# Mutating a Nanobody Against D-aminoacyl-tRNA Deacylase

The target is bacterial D-aminoacyl-tRNA deacylase, possibly one domain of it.

Target sequence: MKIVVQRSLQSSVTVNNEVVGTIPKGMVLLVCMEKSDTDQSVQKAAEKILNLRIFSDSEGRMNENISKSGGEILAVSQFTLSWPGKKGNRPSFDNSMEPELANNFFEKFCNLLERSIVVKKGIFGENMQVTIGNDGPVTFFLEF

Starting nanobody, the first reference: EVQLVESGGGLVQAGGSLRLSCVASGISISDDLLAWYRQPPGNERDWVATITVGRTRYADSVKGRFTVSRDNAKNTLYLQMNSLEPEDTATYYCWDFDDSIWGQGTLVTVSS

This is the structural model for those sequences.
Amino acid sequence: MKIVVQRSLQSSVTVNNEVVGTIPKGMVLLVCMEKSDTDQSVQKAAEKILNLRIFSDSEGRMNENISKSGGEILAVSQFTLSWPGKKGNRPSFDNSMEPELANNFFEKFCNLLERSIVVKKGIFGENMQVTIGNDGPVTFFLEF
Amino acid sequence: EVQLVESGGGLVQAGGSLRLSCVASGISISDDLLAWYRQPPGNERDWVATITVGRTRYADSVKGRFTVSRDNAKNTLYLQMNSLEPEDTATYYCWDFDDSIWGQGTLVTVSS
């Protein structure tokens, strides 16, 4: 399971010229489900995301998690992260999880986060315009 | 030295109420992401409730009956359990996400 995490100010997802998800601040998550992923992968990912200390404390240090910062999560499915990019210039996504199962695991991941934090989502499988106000910038690539 | 200690468990009849406490020592849990979990006998540990700054969330099975709260001055997390049912029988644990620590648990037994 691969996730790109971007610390975010205002961010949004638009489908067919309609905003379908927006957050004022927090994290944007670009989430890829892979063929080897399990319920344990999803649990570990959700726990890591909730505990990431990437928000400023009163002294300006990255010491606070998303809960303490009052942030929200914008989660977007991104199967194209499954391409390692090591050979050729035409991407292939052979390690990406089958779409229906990937959607089920993506929903499980979002539901685990929603136990603690407001989660806004894109629309799985649609063409989306994602506007990301990266704050910092601060960006991480995480694997599970 | 760093620990969470649950208390307030016991035997109660169906329809009754209990209030659980989770007291932290050696750390501050003020404004931490905190949760209650429960483990029914012979079963997995299940999520019950979460409290953050300004937000509470509940599992569907306890919504409307249980209330999570905190007292930052007392370094304590609470779970008020009302209208208890036999299926609420479990060992109840507090969890601090920020520090990744579990309490030792307190047993709640609800008799019919």

Structures and effects alike are what a structure prediction model leads us to expect, not measurements, and real binding may differ. Residues are numbered sequentially along each chain, not by an antibody scheme.

## 1. S30Y

Problem: S30 sits in CDR1 of the nanobody, where its small polar side chain only grazes the target's K68. The mutation S30Y puts a large aromatic ring there. Does the extra surface help?

Solution: Predicted affinity stays about level, and the reference keeps S30. Y30 still makes only slight contact with K68. Size alone probably adds little at a position this far out on the edge.

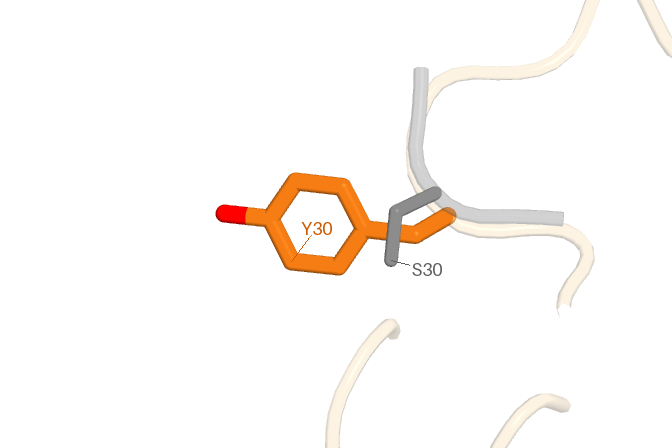
Close-up of S30Y, with the old side chain in gray and the new one in orange; no target residue, which would be blue, is close enough to be drawn. Here and below, any dashes link polar atoms that lie close in one sampled model; only those that persist from model to model count as bonds in the text.

## 2. T52V and R55L

Problem: Two CDR2 residues change together. T52 packs against the target's S67 and S116, and R55 lies against V118. T52V swaps a hydroxyl for a methyl group, while R55L replaces a long, charged side chain with a shorter greasy one. Can this part of CDR2 become more hydrophobic?

Solution: The pair is predicted to destabilize the complex severely, so neither mutation is kept. The model no longer settles on a reliable pose, which leaves no new contacts to read. Both mutations remove polar groups beside a partly polar surface, a plausible cause, but the design cannot say which one matters more.

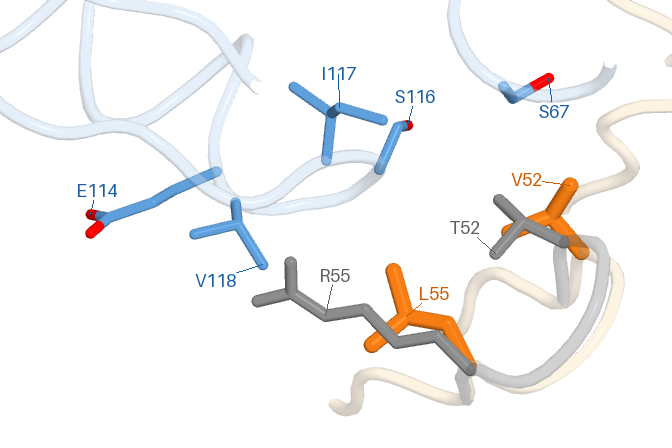
Close-up of T52V and R55L, with the target's S67, E114, S116, I117 and V118.

## 3. S100V

Problem: S100, in CDR3, makes only marginal contact with the target's N51. S100V introduces a slightly larger, hydrophobic side chain. Is this position free to change?

Solution: It appears not to be. The mutation is predicted to destabilize the complex, and S100 stays in the reference. The pose becomes uncertain, so the contacts do not explain the loss; a greasy side chain beside the polar N51 may simply be a poor match.

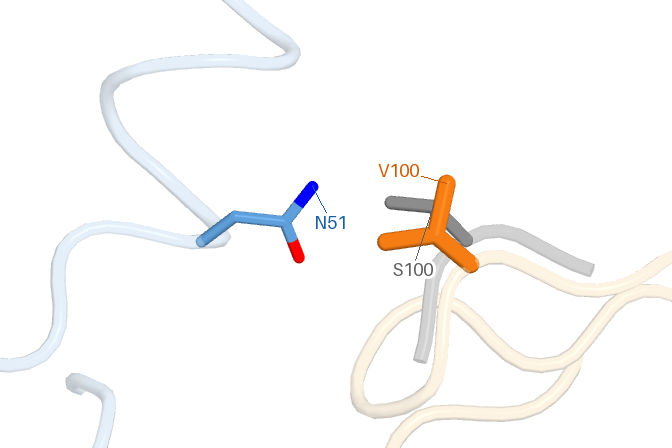
Close-up of S100V, with the target's N51.

## 4. S30Y and T50I

Problem: S30Y returns, this time with T50I. S30 still only brushes K68, whereas T50, in CDR2, packs on the target's R115 and S116. T50I exchanges a small polar residue for a bulkier, purely hydrophobic one. What happens when the two are combined?

Solution: Predicted affinity falls steeply, and the reference is unchanged. No dependable pose emerges. Because S30Y alone made no real difference, T50I is the likelier source of the damage, though an interplay between the two is possible. Isoleucine offers bulk but no polar group to the charged R115 and polar S116.

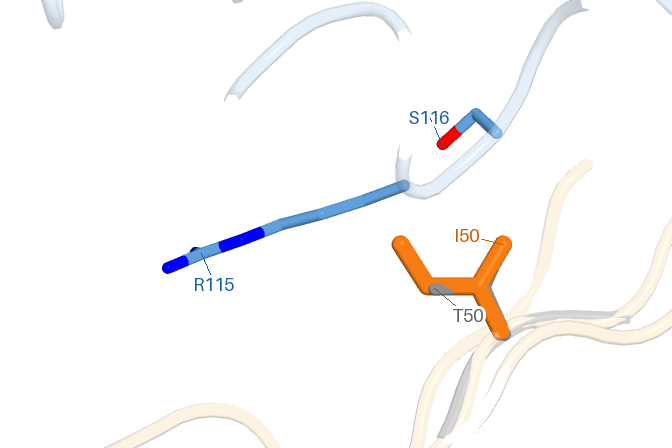
Close-up of T50I, laid onto the earlier design's pose, with the target's R115 and S116.

## 5. S30D

Problem: At position 30, the neighbor is the positively charged K68 of the target, which S30 scarcely reaches. S30D supplies a negative charge. Is opposite charge enough to gain something here?

Solution: The computed affinity hardly moves, so S30 remains. D30 makes the same faint contact with K68 as serine did, and no salt bridge forms. The charge is suitable in principle, but the side chain is probably not close enough to use it.

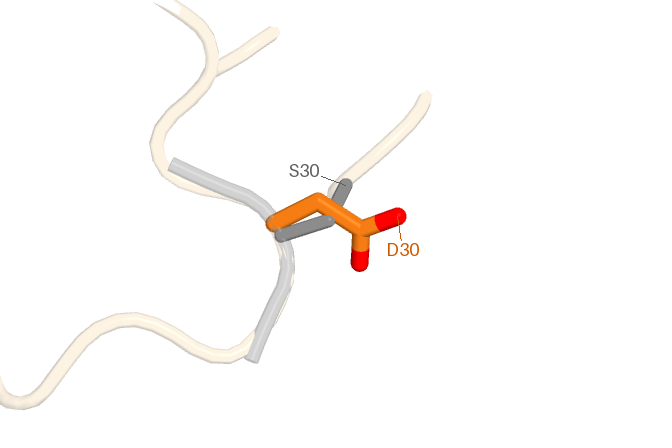
Close-up of S30D; no target residue is close enough to be drawn.

## 6. D32N and D98Y

Problem: In the reference, D32 of CDR1 and D98 of CDR3 both form salt bridges with the target's K68, and D98 also hydrogen-bonds to N65. D32N keeps a similar shape but drops the charge. D98Y replaces a compact acid with a large aromatic residue. Can the interface do without this pair of acids?

Solution: This design is predicted to be far less stable than the reference, which retains both aspartates. Its pose is unreliable. Two negative charges facing K68 disappear at once, and a bulky ring arrives as well, so either change of character could contribute. The design does not separate them.

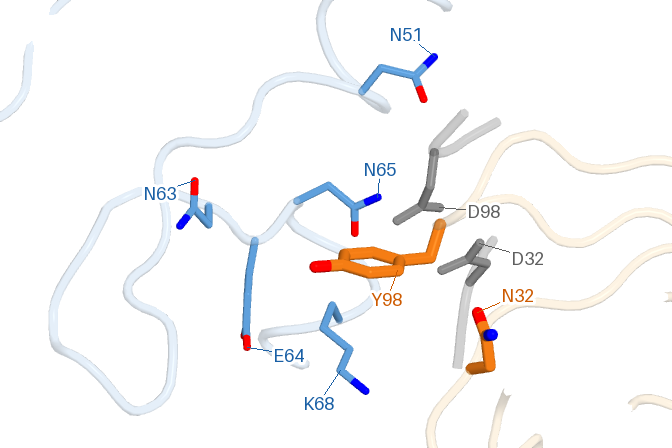
Close-up of D32N and D98Y, with the target's N51, N63, E64, N65 and K68.

## 7. D31G and R57I

Problem: D31, in CDR1, lightly touches K68. R57, in CDR2, does more: its side chain hydrogen-bonds to the backbone of the target's E114 and packs on R115. D31G removes a side chain altogether, and R57I substitutes a hydrophobic one. How much does the complex rely on them?

Solution: The double mutation is predicted to destabilize the complex strongly, and it is discarded. Again the model gives no trustworthy pose. Isoleucine's side chain cannot form the hydrogen bond that R57 makes to E114, which may be part of the problem, but the share due to D31G is unknown.

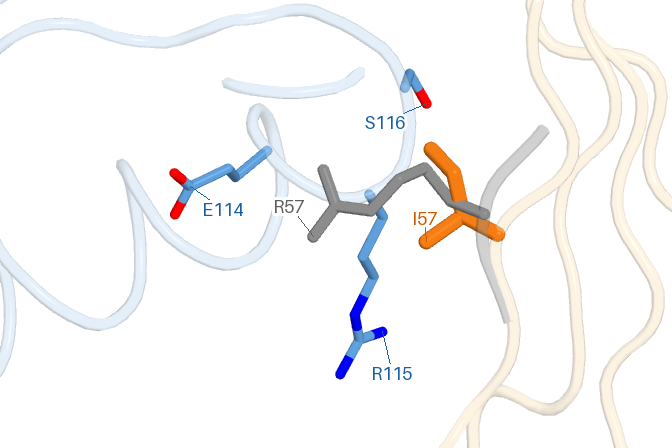
Close-up of R57I, with the target's E114, R115 and S116.

## 8. L33M

Problem: L33 in CDR1 packs on the target's S67 and S116. L33M keeps the residue hydrophobic but trades a branched side chain for a longer, more flexible one. Does the change of shape matter?

Solution: L33M is predicted to stabilize the complex, and M33 enters the reference. Methionine packs on L50 and S67 instead of S67 and S116. Its flexible chain may suit the hydrophobic L50 better than leucine did.

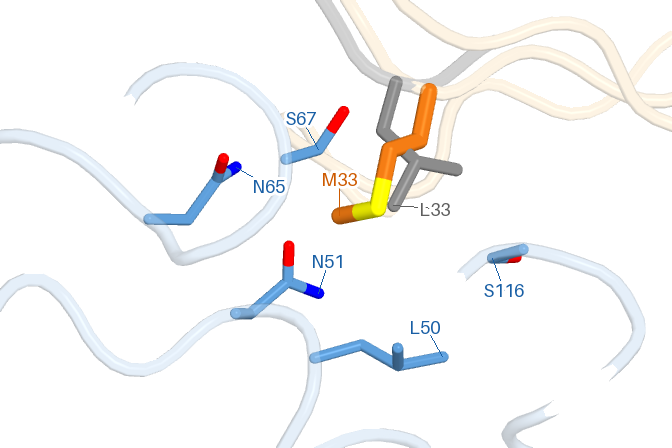
Close-up of L33M, with the target's L50, N51, N65, S67 and S116.

## 9. G54Y

Problem: On the reference with M33, G54 in CDR2 has no lasting contact with the target. G54Y places a large aromatic side chain in this empty spot. Is there surface nearby for it to use?

Solution: There is, yet predicted affinity remains about where it was, and G54 is retained. Y54 packs on the target's S67 and G70. Elsewhere in the nanobody, M33 and R55 gain packing on S116, and T52 on S67. The added contacts do not explain the flat result; perhaps the flexibility lost with glycine offsets them.

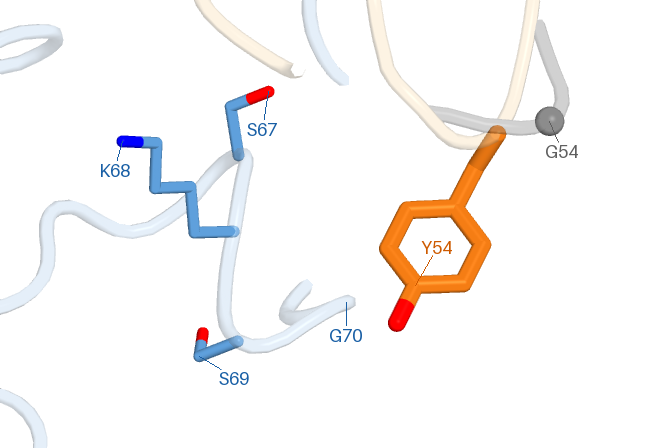
Close-up of G54Y, with the target's S67, K68, S69 and G70.

## 10. V53Q and D98Q

Problem: V53, in CDR2, makes slight contact with the target's S67, while D98 holds its hydrogen bond to N65 and salt bridge with K68. V53Q turns a hydrophobic residue polar; D98Q gives up the negative charge for a longer, neutral side chain. Can glutamine serve at both places?

Solution: Predicted affinity drops sharply, and both original residues stay. With no confident placement of the nanobody, the new side chains' contacts are unknown. Glutamine cannot form a salt bridge with K68, which may hurt, but V53Q could equally be involved.

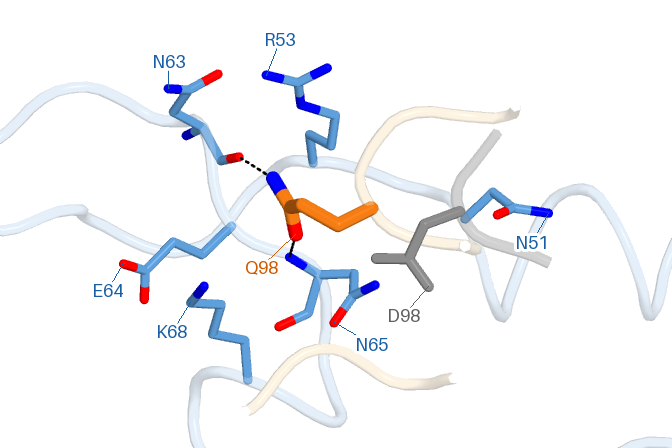
Close-up of D98Q, with the target's N51, R53, N63, E64, N65 and K68.

## 11. F97L

Problem: F97 in CDR3 makes a hydrogen bond to the target's N51 through its own backbone. F97L leaves that backbone in place but replaces the aromatic ring with a smaller aliphatic side chain. Is the ring needed?

Solution: Apparently not: F97L is predicted to stabilize the complex, and L97 joins M33 in the reference. The backbone hydrogen bond to N51 persists, so the listed contacts do not account for the gain. A smaller hydrophobic side chain may simply fit more easily here.

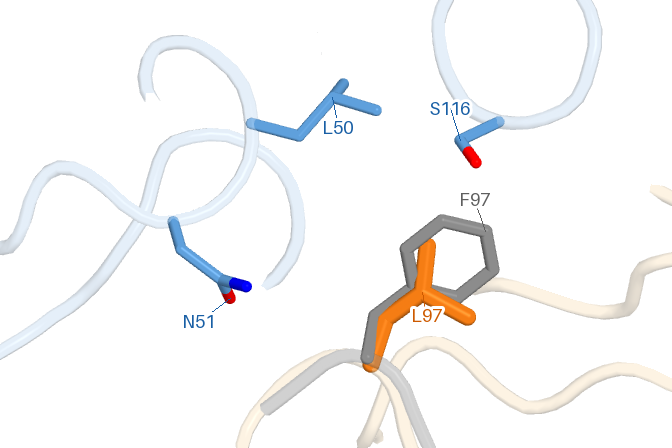
Close-up of F97L, with the target's L50, N51 and S116.

## 12. S30G

Problem: Position 30 has so far carried serine, tyrosine and aspartate. S30G removes the side chain entirely, along with its weak touch on K68. Does the complex notice?

Solution: Barely, if at all. Computed affinity is about the same, and S30 is kept. G30 has no steady contact with the target, which fits the idea that the side chain here contributes little.

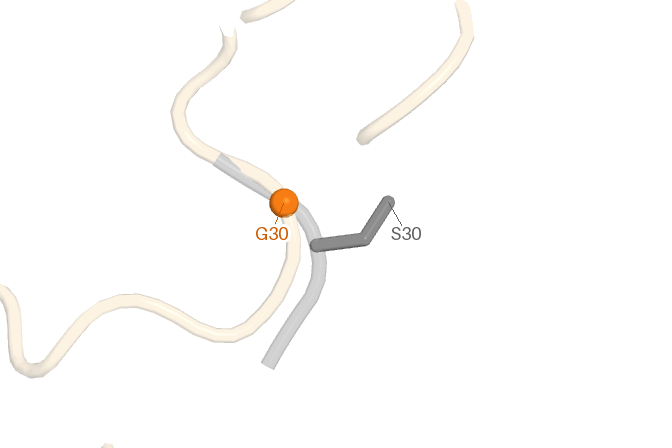
Close-up of S30G; no target residue is close enough to be drawn.

## 13. D98T

Problem: D98 still hydrogen-bonds to the target's N65 and pairs with K68. D98T, now made without any companion, installs a small, polar, uncharged residue. What does the aspartate contribute by itself?

Solution: Less than its contacts suggest, since predicted affinity is roughly unchanged; D98 nevertheless stays in the reference. T98 only skims N51 and N65, and D32 loses its salt bridge with K68 too. Meanwhile, L97 gains packing on the target's E47, which may compensate. Loss of charge alone is therefore an incomplete explanation for the failures of the earlier double mutations at this position.

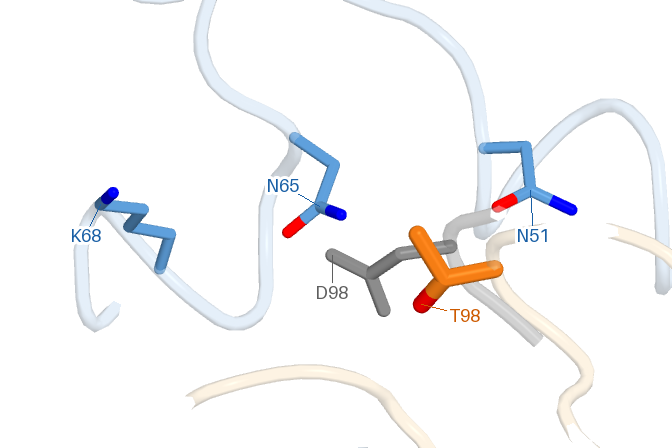
Close-up of D98T, with the target's N51, N65 and K68.

## 14. S30D, revisited

Problem: S30D is tried again, now on a reference containing M33 and L97. S30 still touches K68 only lightly. Does the new background let the aspartate do more?

Solution: The prediction shows no meaningful change, and S30 remains. D30 again just reaches K68. L97 gains packing on the target's L50, but this brings no clear benefit. The negative charge is probably still too poorly engaged to matter.

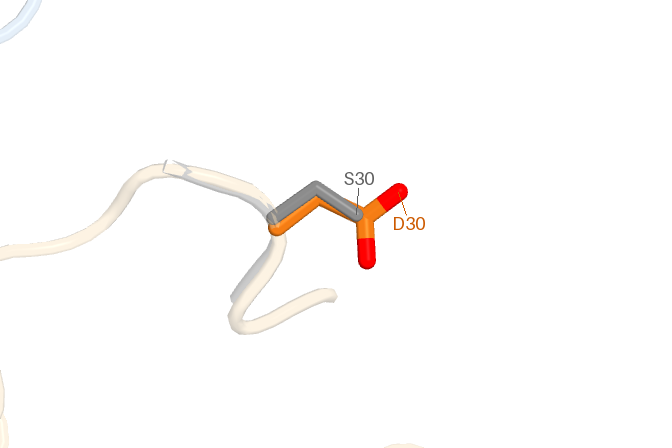
Close-up of S30D; no target residue is close enough to be drawn.

## 15. R57N and D98E

Problem: In the current reference, R57 hydrogen-bonds to the backbone of the target's E114, forms a salt bridge with the same residue and packs on R115. D98 keeps its links to N65 and K68. R57N shortens the side chain and removes its charge; D98E keeps the acid but lengthens it. What does the combination do?

Solution: Together they are predicted to stabilize the complex, and both enter the reference. N57 retains the hydrogen bond to E114's backbone but loses the salt bridge and the packing. E98 preserves both of D98's interactions. V53 gains a backbone hydrogen bond to S67, and L97 packs on L50. Removing R57's positive charge near the target's R115 may ease repulsion, but the credit cannot be divided between the two mutations.

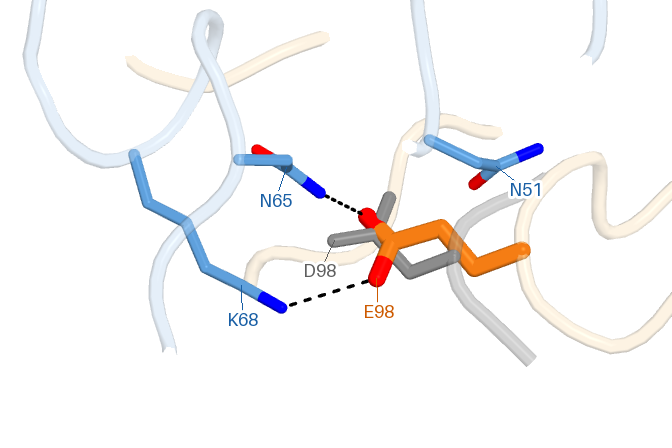
Close-up of D98E, with the target's N51, N65 and K68.

## 16. R55N

Problem: R55 in CDR2 now has a busy role: a hydrogen bond to the backbone of the target's E114, a salt bridge with E114, and packing on I117 and V118. R55N substitutes a short, neutral side chain. Can asparagine succeed here as well?

Solution: R55N is predicted to destabilize the complex, so R55 stays. N55 only grazes S116. T50 and N57 pick up hydrogen bonds to R115's backbone, and N57 packs on R115, but T52 and N57 lose theirs to the backbones of S116 and E114. Asparagine is probably too short, and lacks the charge, to replace what arginine does.

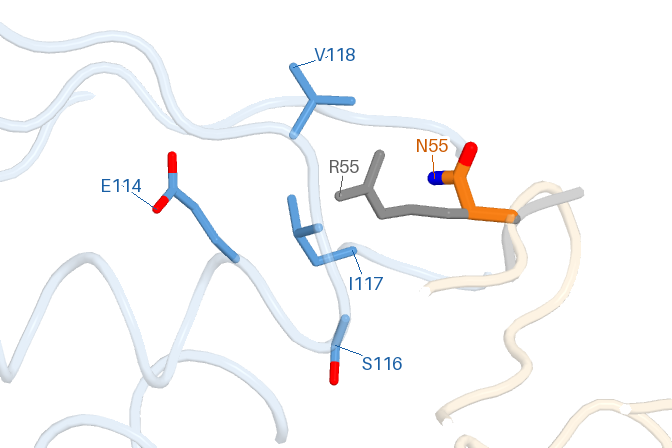
Close-up of R55N, with the target's E114, S116, I117 and V118.

## The best design

The best design is the one carrying L33M, F97L, R57N and D98E, and its predicted affinity is far above the starting nanobody's.

Final nanobody: EVQLVESGGGLVQAGGSLRLSCVASGISISDDMLAWYRQPPGNERDWVATITVGRTNYADSVKGRFTVSRDNAKNTLYLQMNSLEPEDTATYYCWDLEDSIWGQGTLVTVSS

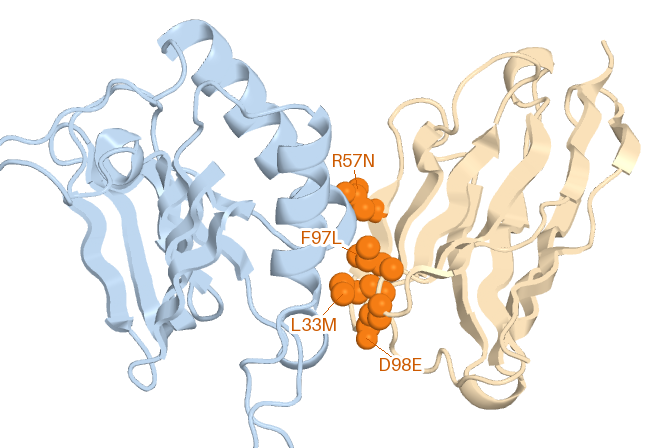
The whole final complex, with the target in pale blue, the nanobody in pale orange, and the side chains that differ from the start as orange spheres.

## What this target wants from a binder

The predictions favor a nanobody that matches three kinds of surface. Around the target's L50, they favor compact or flexible hydrophobic side chains: M33 and L97 each improve on the residue they replace, and an aromatic ring at 97 is unnecessary.

Near N65 and K68, acids at 32 and 98 make sensible partners, and E98 belongs to the best design. Still, T98 holds its own, so the charge at 98 is helpful chemistry rather than a proven requirement. Tyrosine and glutamine there appear only in failed pairs, which makes them risky rather than excluded.

Along E114 to V118, CDR2 needs polar reach. R55 is the clearest case: it pairs with E114 and packs on I117 and V118, and shortening it to asparagine costs predicted affinity. Position 57 favors a side chain that can hydrogen-bond to E114's backbone; asparagine suffices, whereas isoleucine fails in company with D31G. Small, polar threonines at 50 and 52 look worth keeping, since hydrophobic replacements coincide with large losses, although neither was tested alone.

Position 30 is permissive but unrewarding, and G54 gains nothing from a large ring despite new contacts. S100 is better left small and polar. The broad caution is to avoid greasy substitutions in polar parts of this interface, and not to assume that more contacts mean tighter predicted binding.